# Minibinder mutations against a putative quinol monooxygenase

The target was a putative quinol monooxygenase from Sphingomonadaceae, possibly one domain of the protein.

Target sequence: MHALFLTHSSTPGRRDELEAVWRRHMMPAIDANDGHLVYIYSFGTDPDTVGAFQLYRSKEDADAFVQSPAYLAYLNEARPLLAHDPDVTILEPRWVKGA

Starting minibinder sequence: SKEEEEFMKEAAELLKKLAESRGKDPEVSKKIKELAKKAAEKFGEEKATELVKKIIKNSDGPTAFIIYAPHFIVEIMEFARQQ

The predicted pose of the binder on its target:
Amino acid sequence: MHALFLTHSSTPGRRDELEAVWRRHMMPAIDANDGHLVYIYSFGTDPDTVGAFQLYRSKEDADAFVQSPAYLAYLNEARPLLAHDPDVTILEPRWVKGA
Amino acid sequence: SKEEEEFMKEAAELLKKLAESRGKDPEVSKKIKELAKKAAEKFGEEKATELVKKIIKNSDGPTAFIIYAPHFIVEIMEFARQQ
């Protein structure tokens, strides 16, 4: 198993637009992707922050998804809504409750 | 070609530096934009994109490195549209 935690910052006041772009491109692709075991899309308490926790079946599945047409379509449309490149943390799962 | 290999080497180095700074080094981001412009002008959008995808495919690097490569592709696409 392979985990990522990503933090994005929207441009001020545009987090709802960023979510709409994510729902249009990312959500259907994630839902259809067997390589995603868990995906949690969250708003931060800061009004411009989103966090995305991702649990993949393998590192290979994670690598394949970020090269997918849906991911590129998301980034292309989201680009003007993002304040900077995402903050990415790579995580090794040691214990998981649920599933 | 030799020019394609040099581009791929430079792009991979910048992506590694961006991943090491967790997307927060403005000098690396500026160099990525400059290199994306040069690649779009020199190779065209389709070829430059293909070369970046080869960097991803041939990479032994951490997943964070690979996550930033699509941002490079989007910069190439943006400069190609501004032609």

All structures here were predicted, and the binding outcomes were computed from them rather than measured.

## Round 1: G61A

The binder loop mutation G61A had a neutral predicted effect. The backbone of G61 had hydrogen-bonded to target K59, whereas alanine only grazed that residue, and binder P70 lost its packing on target L72. These losses carried no evident cost, and the starting design remained the template.

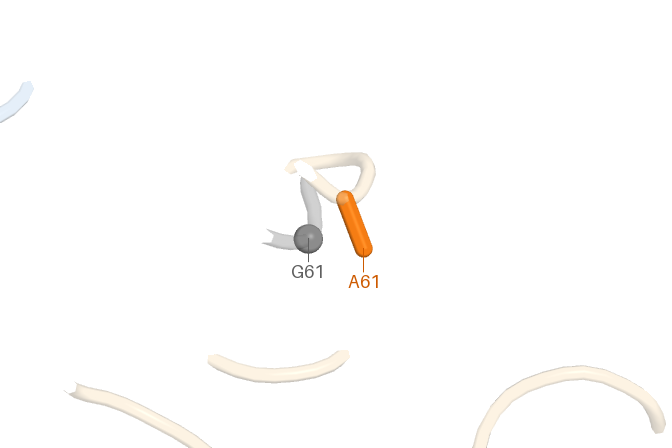
Close-up of G61A, with the old side chain in gray and the new one in orange; target residues, blue in the close-ups, are too distant to be drawn here. Here and below, any dashes link polar atoms that lie close in one sampled model; the text follows the consensus of the predictions, so the two can differ.

## Round 2: L18Q

For L18Q, in binder helix 1, the predicted effect was positive. Leucine had made only marginal contact with target D85, a loop residue. Glutamine hydrogen-bonded to it, and binder H71 also came to pack against D85, although P70 lost its contact with target L72. An amide can donate a hydrogen bond to a carboxylate while leucine cannot, which probably explains the gain. This design became the template.

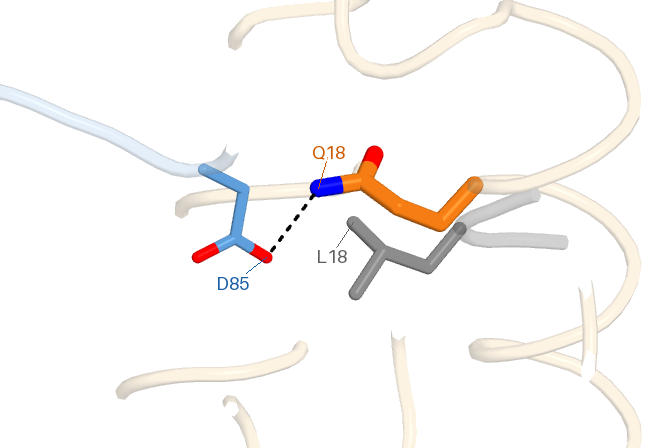
Close-up of L18Q with target D85.

## Round 3: R22P/V74Y

R22P/V74Y had a negative predicted effect and was discarded. In the template, binder loop residue R22 formed a salt bridge with target D87 and a hydrogen bond with T89, while V74 in helix 4 packed against target L75, N76 and R79. The mutant could not be placed reliably on the target. Proline cannot reproduce arginine's polar contacts and tyrosine adds considerable bulk, but their effects could not be separated.

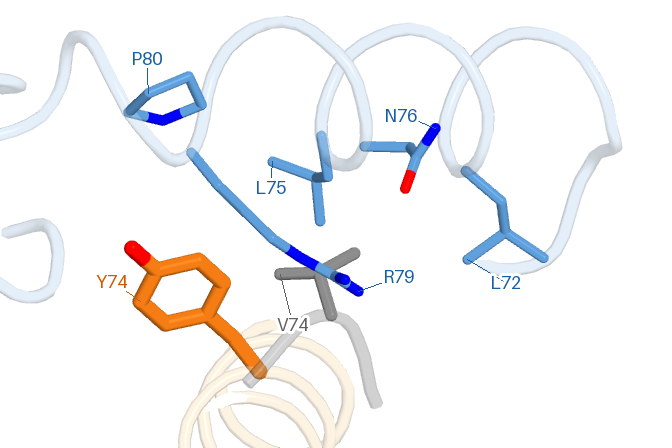
Close-up of V74Y with target L72, L75, N76, R79 and P80.

## Round 4: E75F

The predicted effect of E75F, in binder helix 4, was neutral. Glutamate had only brushed target R79 in this template, and phenylalanine packed against it. Elsewhere, binder H71 lost its contact with target D85, and binder R81 its hydrogen bond to target N76. The gain and losses may have cancelled, and the template kept E75.

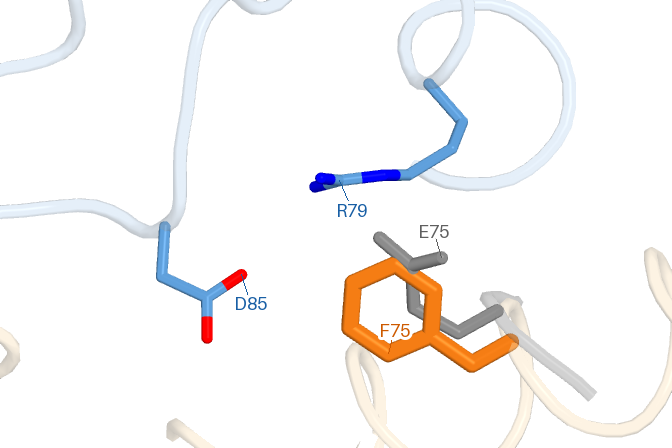
Close-up of E75F with target R79 and D85.

## Round 5: Y68N

Y68N, also in helix 4, gave a negative predicted effect and was not kept. The tyrosine had lain against target D85, P86 and V88 and hydrogen-bonded to the backbone of P86. The mutant's binding position was uncertain. Asparagine can form hydrogen bonds, but it probably lacked the reach and broad ring surface needed to cover this stretch of loop and strand.

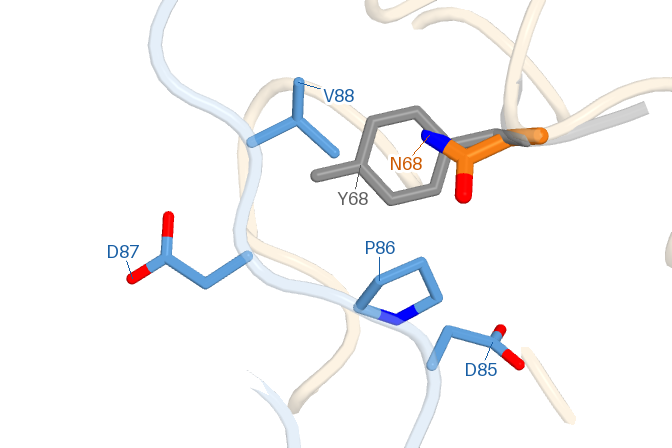
Close-up of Y68N with target D85, P86, D87 and V88.

## Round 6: Q18F/R81L

With Q18F/R81L, in binder helices 1 and 4, the predicted effect was strongly negative. Q18 had hydrogen-bonded to target D85, and R81 to target N76. Neither hydrophobic replacement can make such a bond, and no dependable model of the complex emerged. Losing the partner for D85 was a plausible cause, given round 2, but R81L may also have contributed. The template was unchanged.

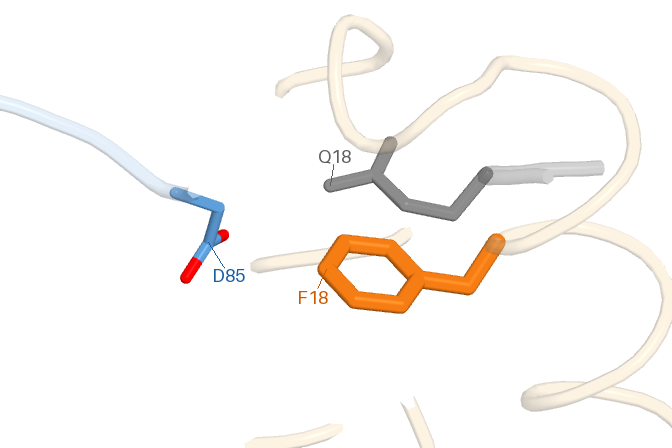
Close-up of Q18F with target D85.

## Round 7: K24R/Y68A

The pair K24R/Y68A was negative in its predicted effect and was dropped. Binder loop residue K24 had packed against target D87 and formed a salt bridge with it, and Y68 had covered target D85, P86 and V88. The new contacts could not be established. Arginine preserves the charge whereas alanine removes the whole ring, so Y68A was the likelier cause, though it was not tested alone.

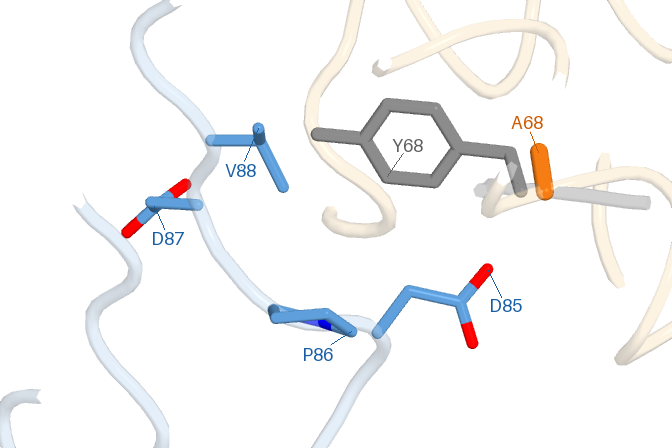
Close-up of Y68A with target D85, P86, D87 and V88.

## Round 8: T63I

A negative predicted effect followed T63I, early in binder helix 4. Threonine had hydrogen-bonded to target H2 and D63 and packed against I90. The isoleucine variant had no well-defined placement. Its larger side chain has no hydroxyl, suggesting that this site favored a small polar group over added hydrophobic surface. T63 was retained.

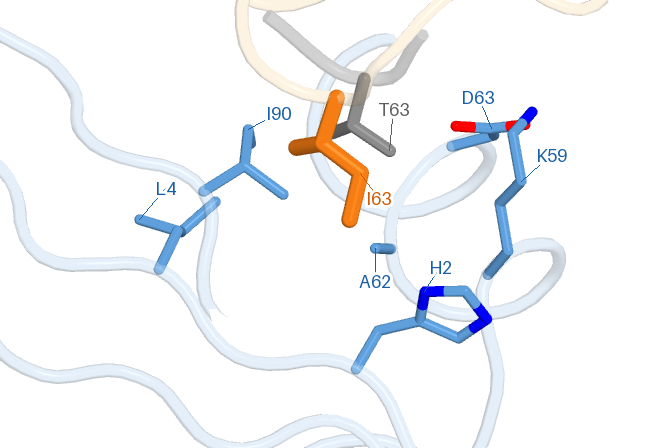
Close-up of T63I with target H2, L4, K59, A62, D63 and I90.

## Round 9: H71A

Shortening a helix 4 side chain with H71A had a negative predicted effect. The histidine had packed against target L75, D85 and P86, spanning a helix and a loop. No reliable arrangement was obtained for the mutant, whose methyl group was probably too small to fill that space. The template kept H71.

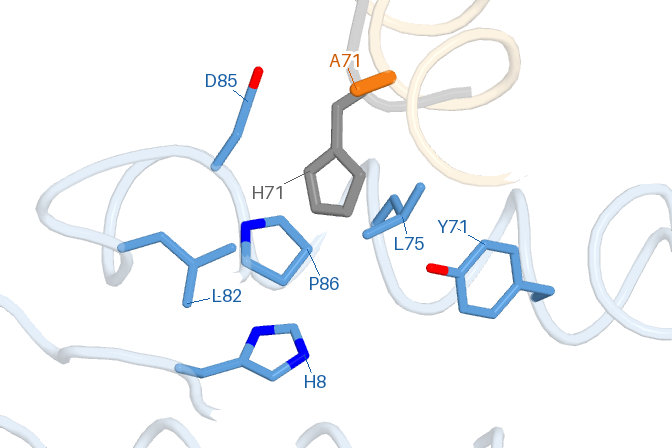
Close-up of H71A with target H8, Y71, L75, L82, D85 and P86.

## Round 10: H71N

For H71N, the predicted effect was negative, and the mutation was set aside. Asparagine retains some of histidine's hydrogen-bonding ability, yet the complex was again poorly defined. Together with round 9, this suggested that the size and flat shape of the ring mattered against target L75, D85 and P86, and that polarity alone was insufficient.

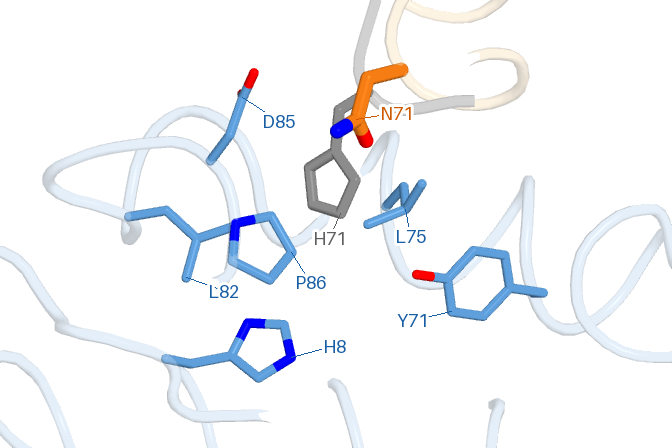
Close-up of H71N with target H8, Y71, L75, L82, D85 and P86.

## Round 11: R22L/Y68K

R22L/Y68K produced a large negative predicted effect and was not carried forward. It replaced both the loop arginine that engaged target D87 and T89 and the helix 4 ring that covered target D85, P86 and V88. The mutant's contacts were too uncertain to interpret. Leucine cannot form a salt bridge, and flexible lysine is a poor stand-in for a ring despite the acidic residues nearby, so either mutation could have contributed.

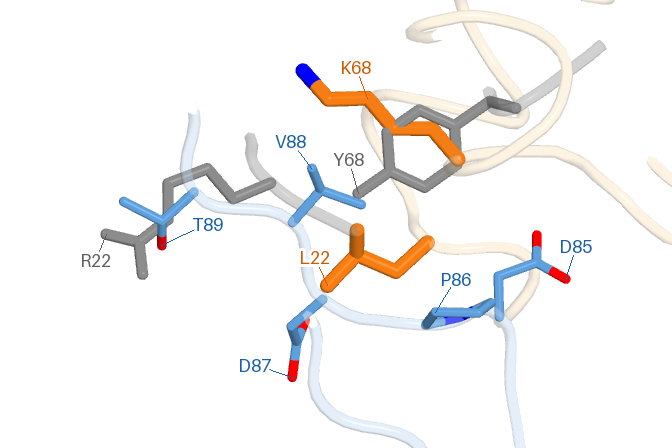
Close-up of R22L/Y68K with target D85, P86, D87, V88 and T89.

## Round 12: P26E/P70Q

The predicted effect of P26E/P70Q was strongly positive. Position 26, in binder helix 2, made no persistent target contact before or after. In helix 4, P70 had packed against target V66 and Y71; glutamine kept the Y71 contact and hydrogen-bonded to the backbone of V66. Binder T63 gained packing against target L4, A62 and V66, while K24 stopped packing on target D87 but kept its salt bridge.

The new hydrogen bond and closer seating of helix 4 offered one explanation. Removing prolines, which lack a backbone NH, may also have favored regular helices. Neither mutation was tested alone, and both entered the template alongside L18Q.

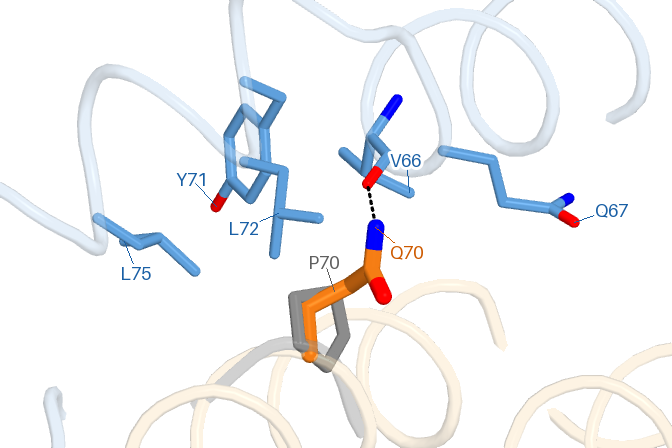
Close-up of P70Q with target V66, Q67, Y71, L72 and L75.

## Round 13: R22I/V74Y

On this template, R22I/V74Y had a strongly negative predicted effect and was discarded. Isoleucine in the binder loop packed only against target V88, losing arginine's salt bridge to D87 and hydrogen bond to T89. Y74 contacted the same target residues as valine: L75, N76 and R79.

Elsewhere, binder Q18 and T63 lost hydrogen bonds to target D85 and H2, respectively, and binder I56 left target Q67. Binder E78 gained packing on target R79, but E75 approached the like-charged target D85. The contacts pointed toward the loss of R22, without excluding an effect of the tyrosine.

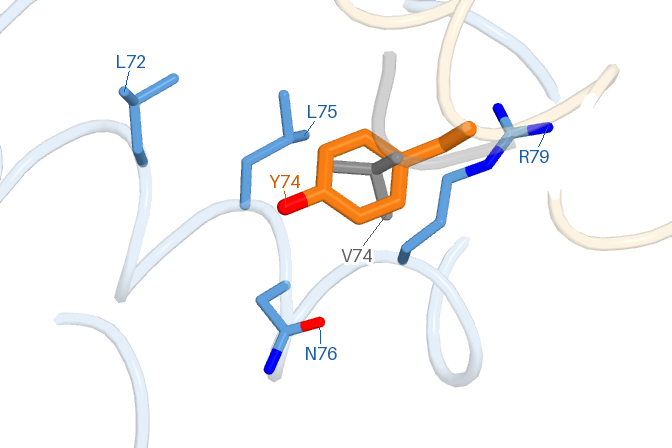
Close-up of V74Y with target L72, L75, N76 and R79.

## Round 14: I67N

I67N, in binder helix 4, was strongly negative in predicted effect. Isoleucine had packed into a hydrophobic patch formed by target L6, V66 and V88. Asparagine instead packed against target Y71 and hydrogen-bonded to it, and binder S29 gained a hydrogen bond to target D85. Meanwhile, binder I56, Y68 and Q70 lost packing against target Q67, D85 and Y71, respectively. The added polar contacts apparently could not repay the lost hydrophobic packing, and I67 was kept.

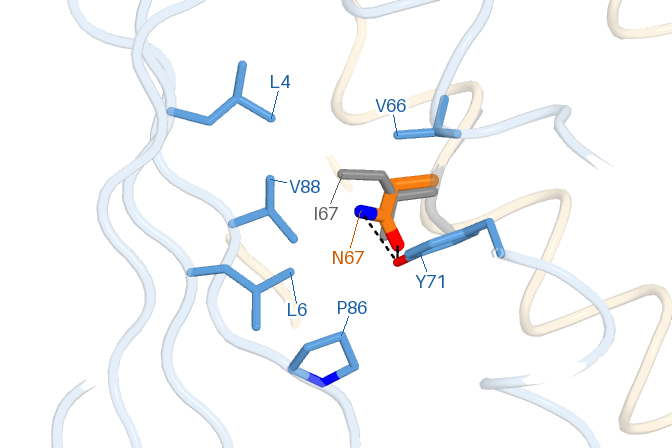
Close-up of I67N with target L4, L6, V66, Y71, P86 and V88.

## Round 15: E78Q

Late in binder helix 4, E78Q had essentially no predicted effect. Glutamate's salt bridge with target R79 gave way to hydrogen bonds from glutamine to target N76, including its backbone. One polar interaction appeared to substitute for another, and the template stayed as it was.

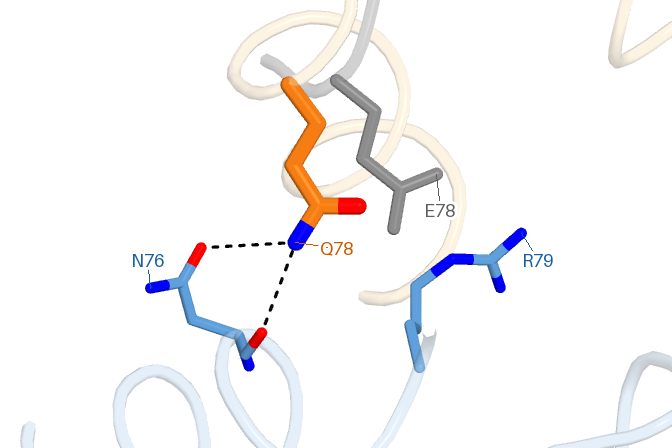
Close-up of E78Q with target N76 and R79.

## Round 16: V74F/E75D

The helix 4 pair V74F/E75D was neutral in predicted effect and was not adopted. Phenylalanine preserved valine's packing against target L75, N76 and R79. Aspartate kept the salt bridge to R79, but no longer packed on it and lay near the like-charged target D85. Binder K33 also approached the like-charged target R79, Q70 shifted from target Y71 to L72, and I56 and I67 lost contact with target Q67 and L6, respectively. Tolerance of a ring at position 74 suggested that bulk alone did not explain rounds 3 and 13.

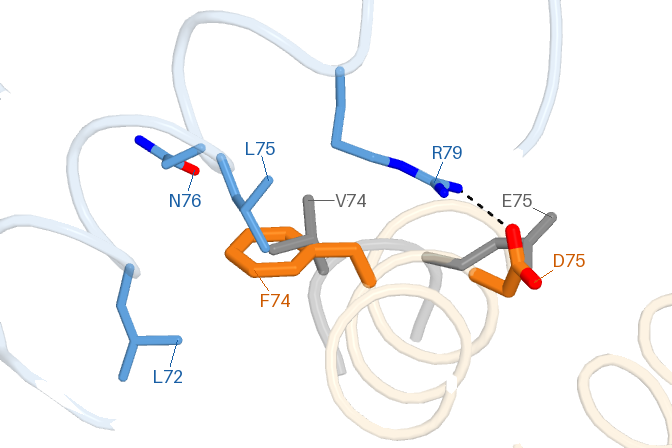
Close-up of V74F/E75D with target L72, L75, N76 and R79.

## Round 17: Q18H

For Q18H, in binder helix 1, the predicted effect was negligible. Histidine preserved the hydrogen bond to target D85, while binder K24 regained packing on target D87 and I67 lost its contact with target L6. Like the leucine and phenylalanine results, this fitted a preference for a hydrogen-bond donor here. The template kept Q18.

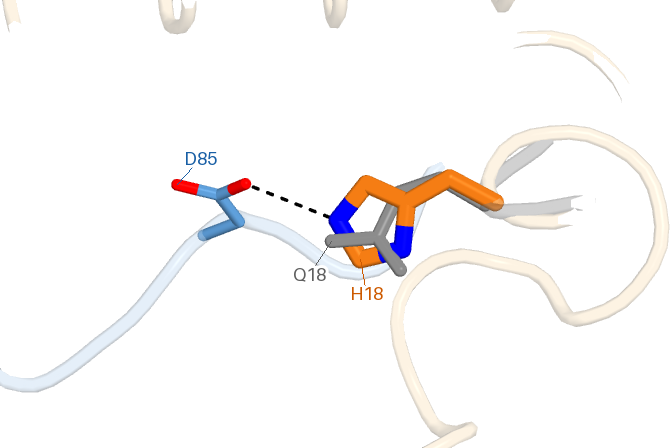
Close-up of Q18H with target D85.

## Round 18: R81V

R81V, near the binder's C-terminus, had a neutral predicted effect and was not adopted. Arginine only skimmed target N76 in this template, and valine made no lasting target contact. Binder E75 also lost its packing on target R79. Position 81 thus appeared dispensable, which pointed toward Q18F as the cause in round 6, although that round used an earlier template.

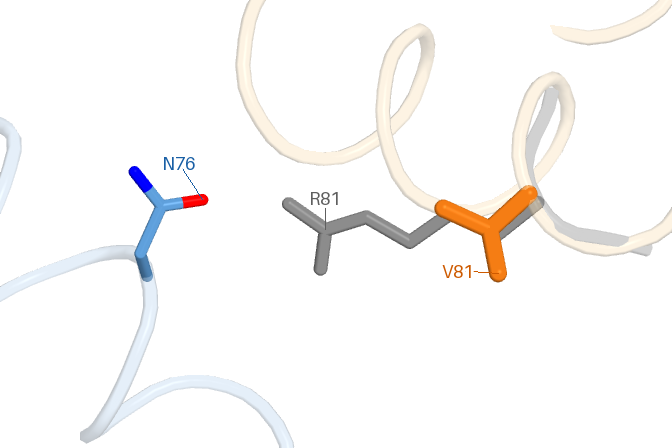
Close-up of R81V with target N76.

## Final design

The best design overall was the template from round 12, carrying L18Q/P26E/P70Q. Its predicted binding was far better than that of the starting design, and its interface was modelled with confidence.

Final minibinder sequence: SKEEEEFMKEAAELLKKQAESRGKDEEVSKKIKELAKKAAEKFGEEKATELVKKIIKNSDGPTAFIIYAQHFIVEIMEFARQQ

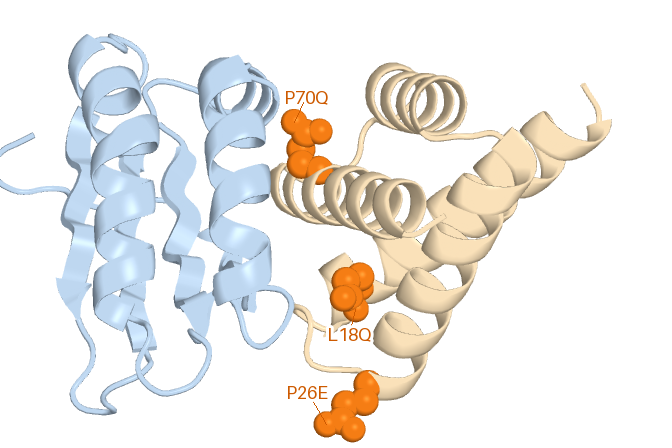
The final complex, with the target in pale blue, the binder in pale orange and the side chains that differ from the start as orange spheres.

## What the predictions favored

Binder helix 4 carried most of the interface. The predictions favored a hydrophobic side chain at I67, against target L6, V66 and V88, and rings at Y68 and H71, against the target surface around D85 and P86. They also favored a small hydroxyl-bearing residue at binder position 63, facing target H2 and D63. Glutamine at position 70, bonded to the backbone of target V66, was favored together with glutamate at position 26.

Target D85 and D87 appeared to call for polar partners. Glutamine or histidine at binder position 18 served D85, while R22 and K24 paired with D87. The case for R22 rested on double mutants, and K24 was never tested without a positive charge. Binder positions 61, 74, 75, 78 and 81 tolerated some substitutions without gain.

The predictions argued against making binder I67 polar, removing the rings of Y68 or H71, and putting hydrophobic side chains in place of Q18, R22 or T63.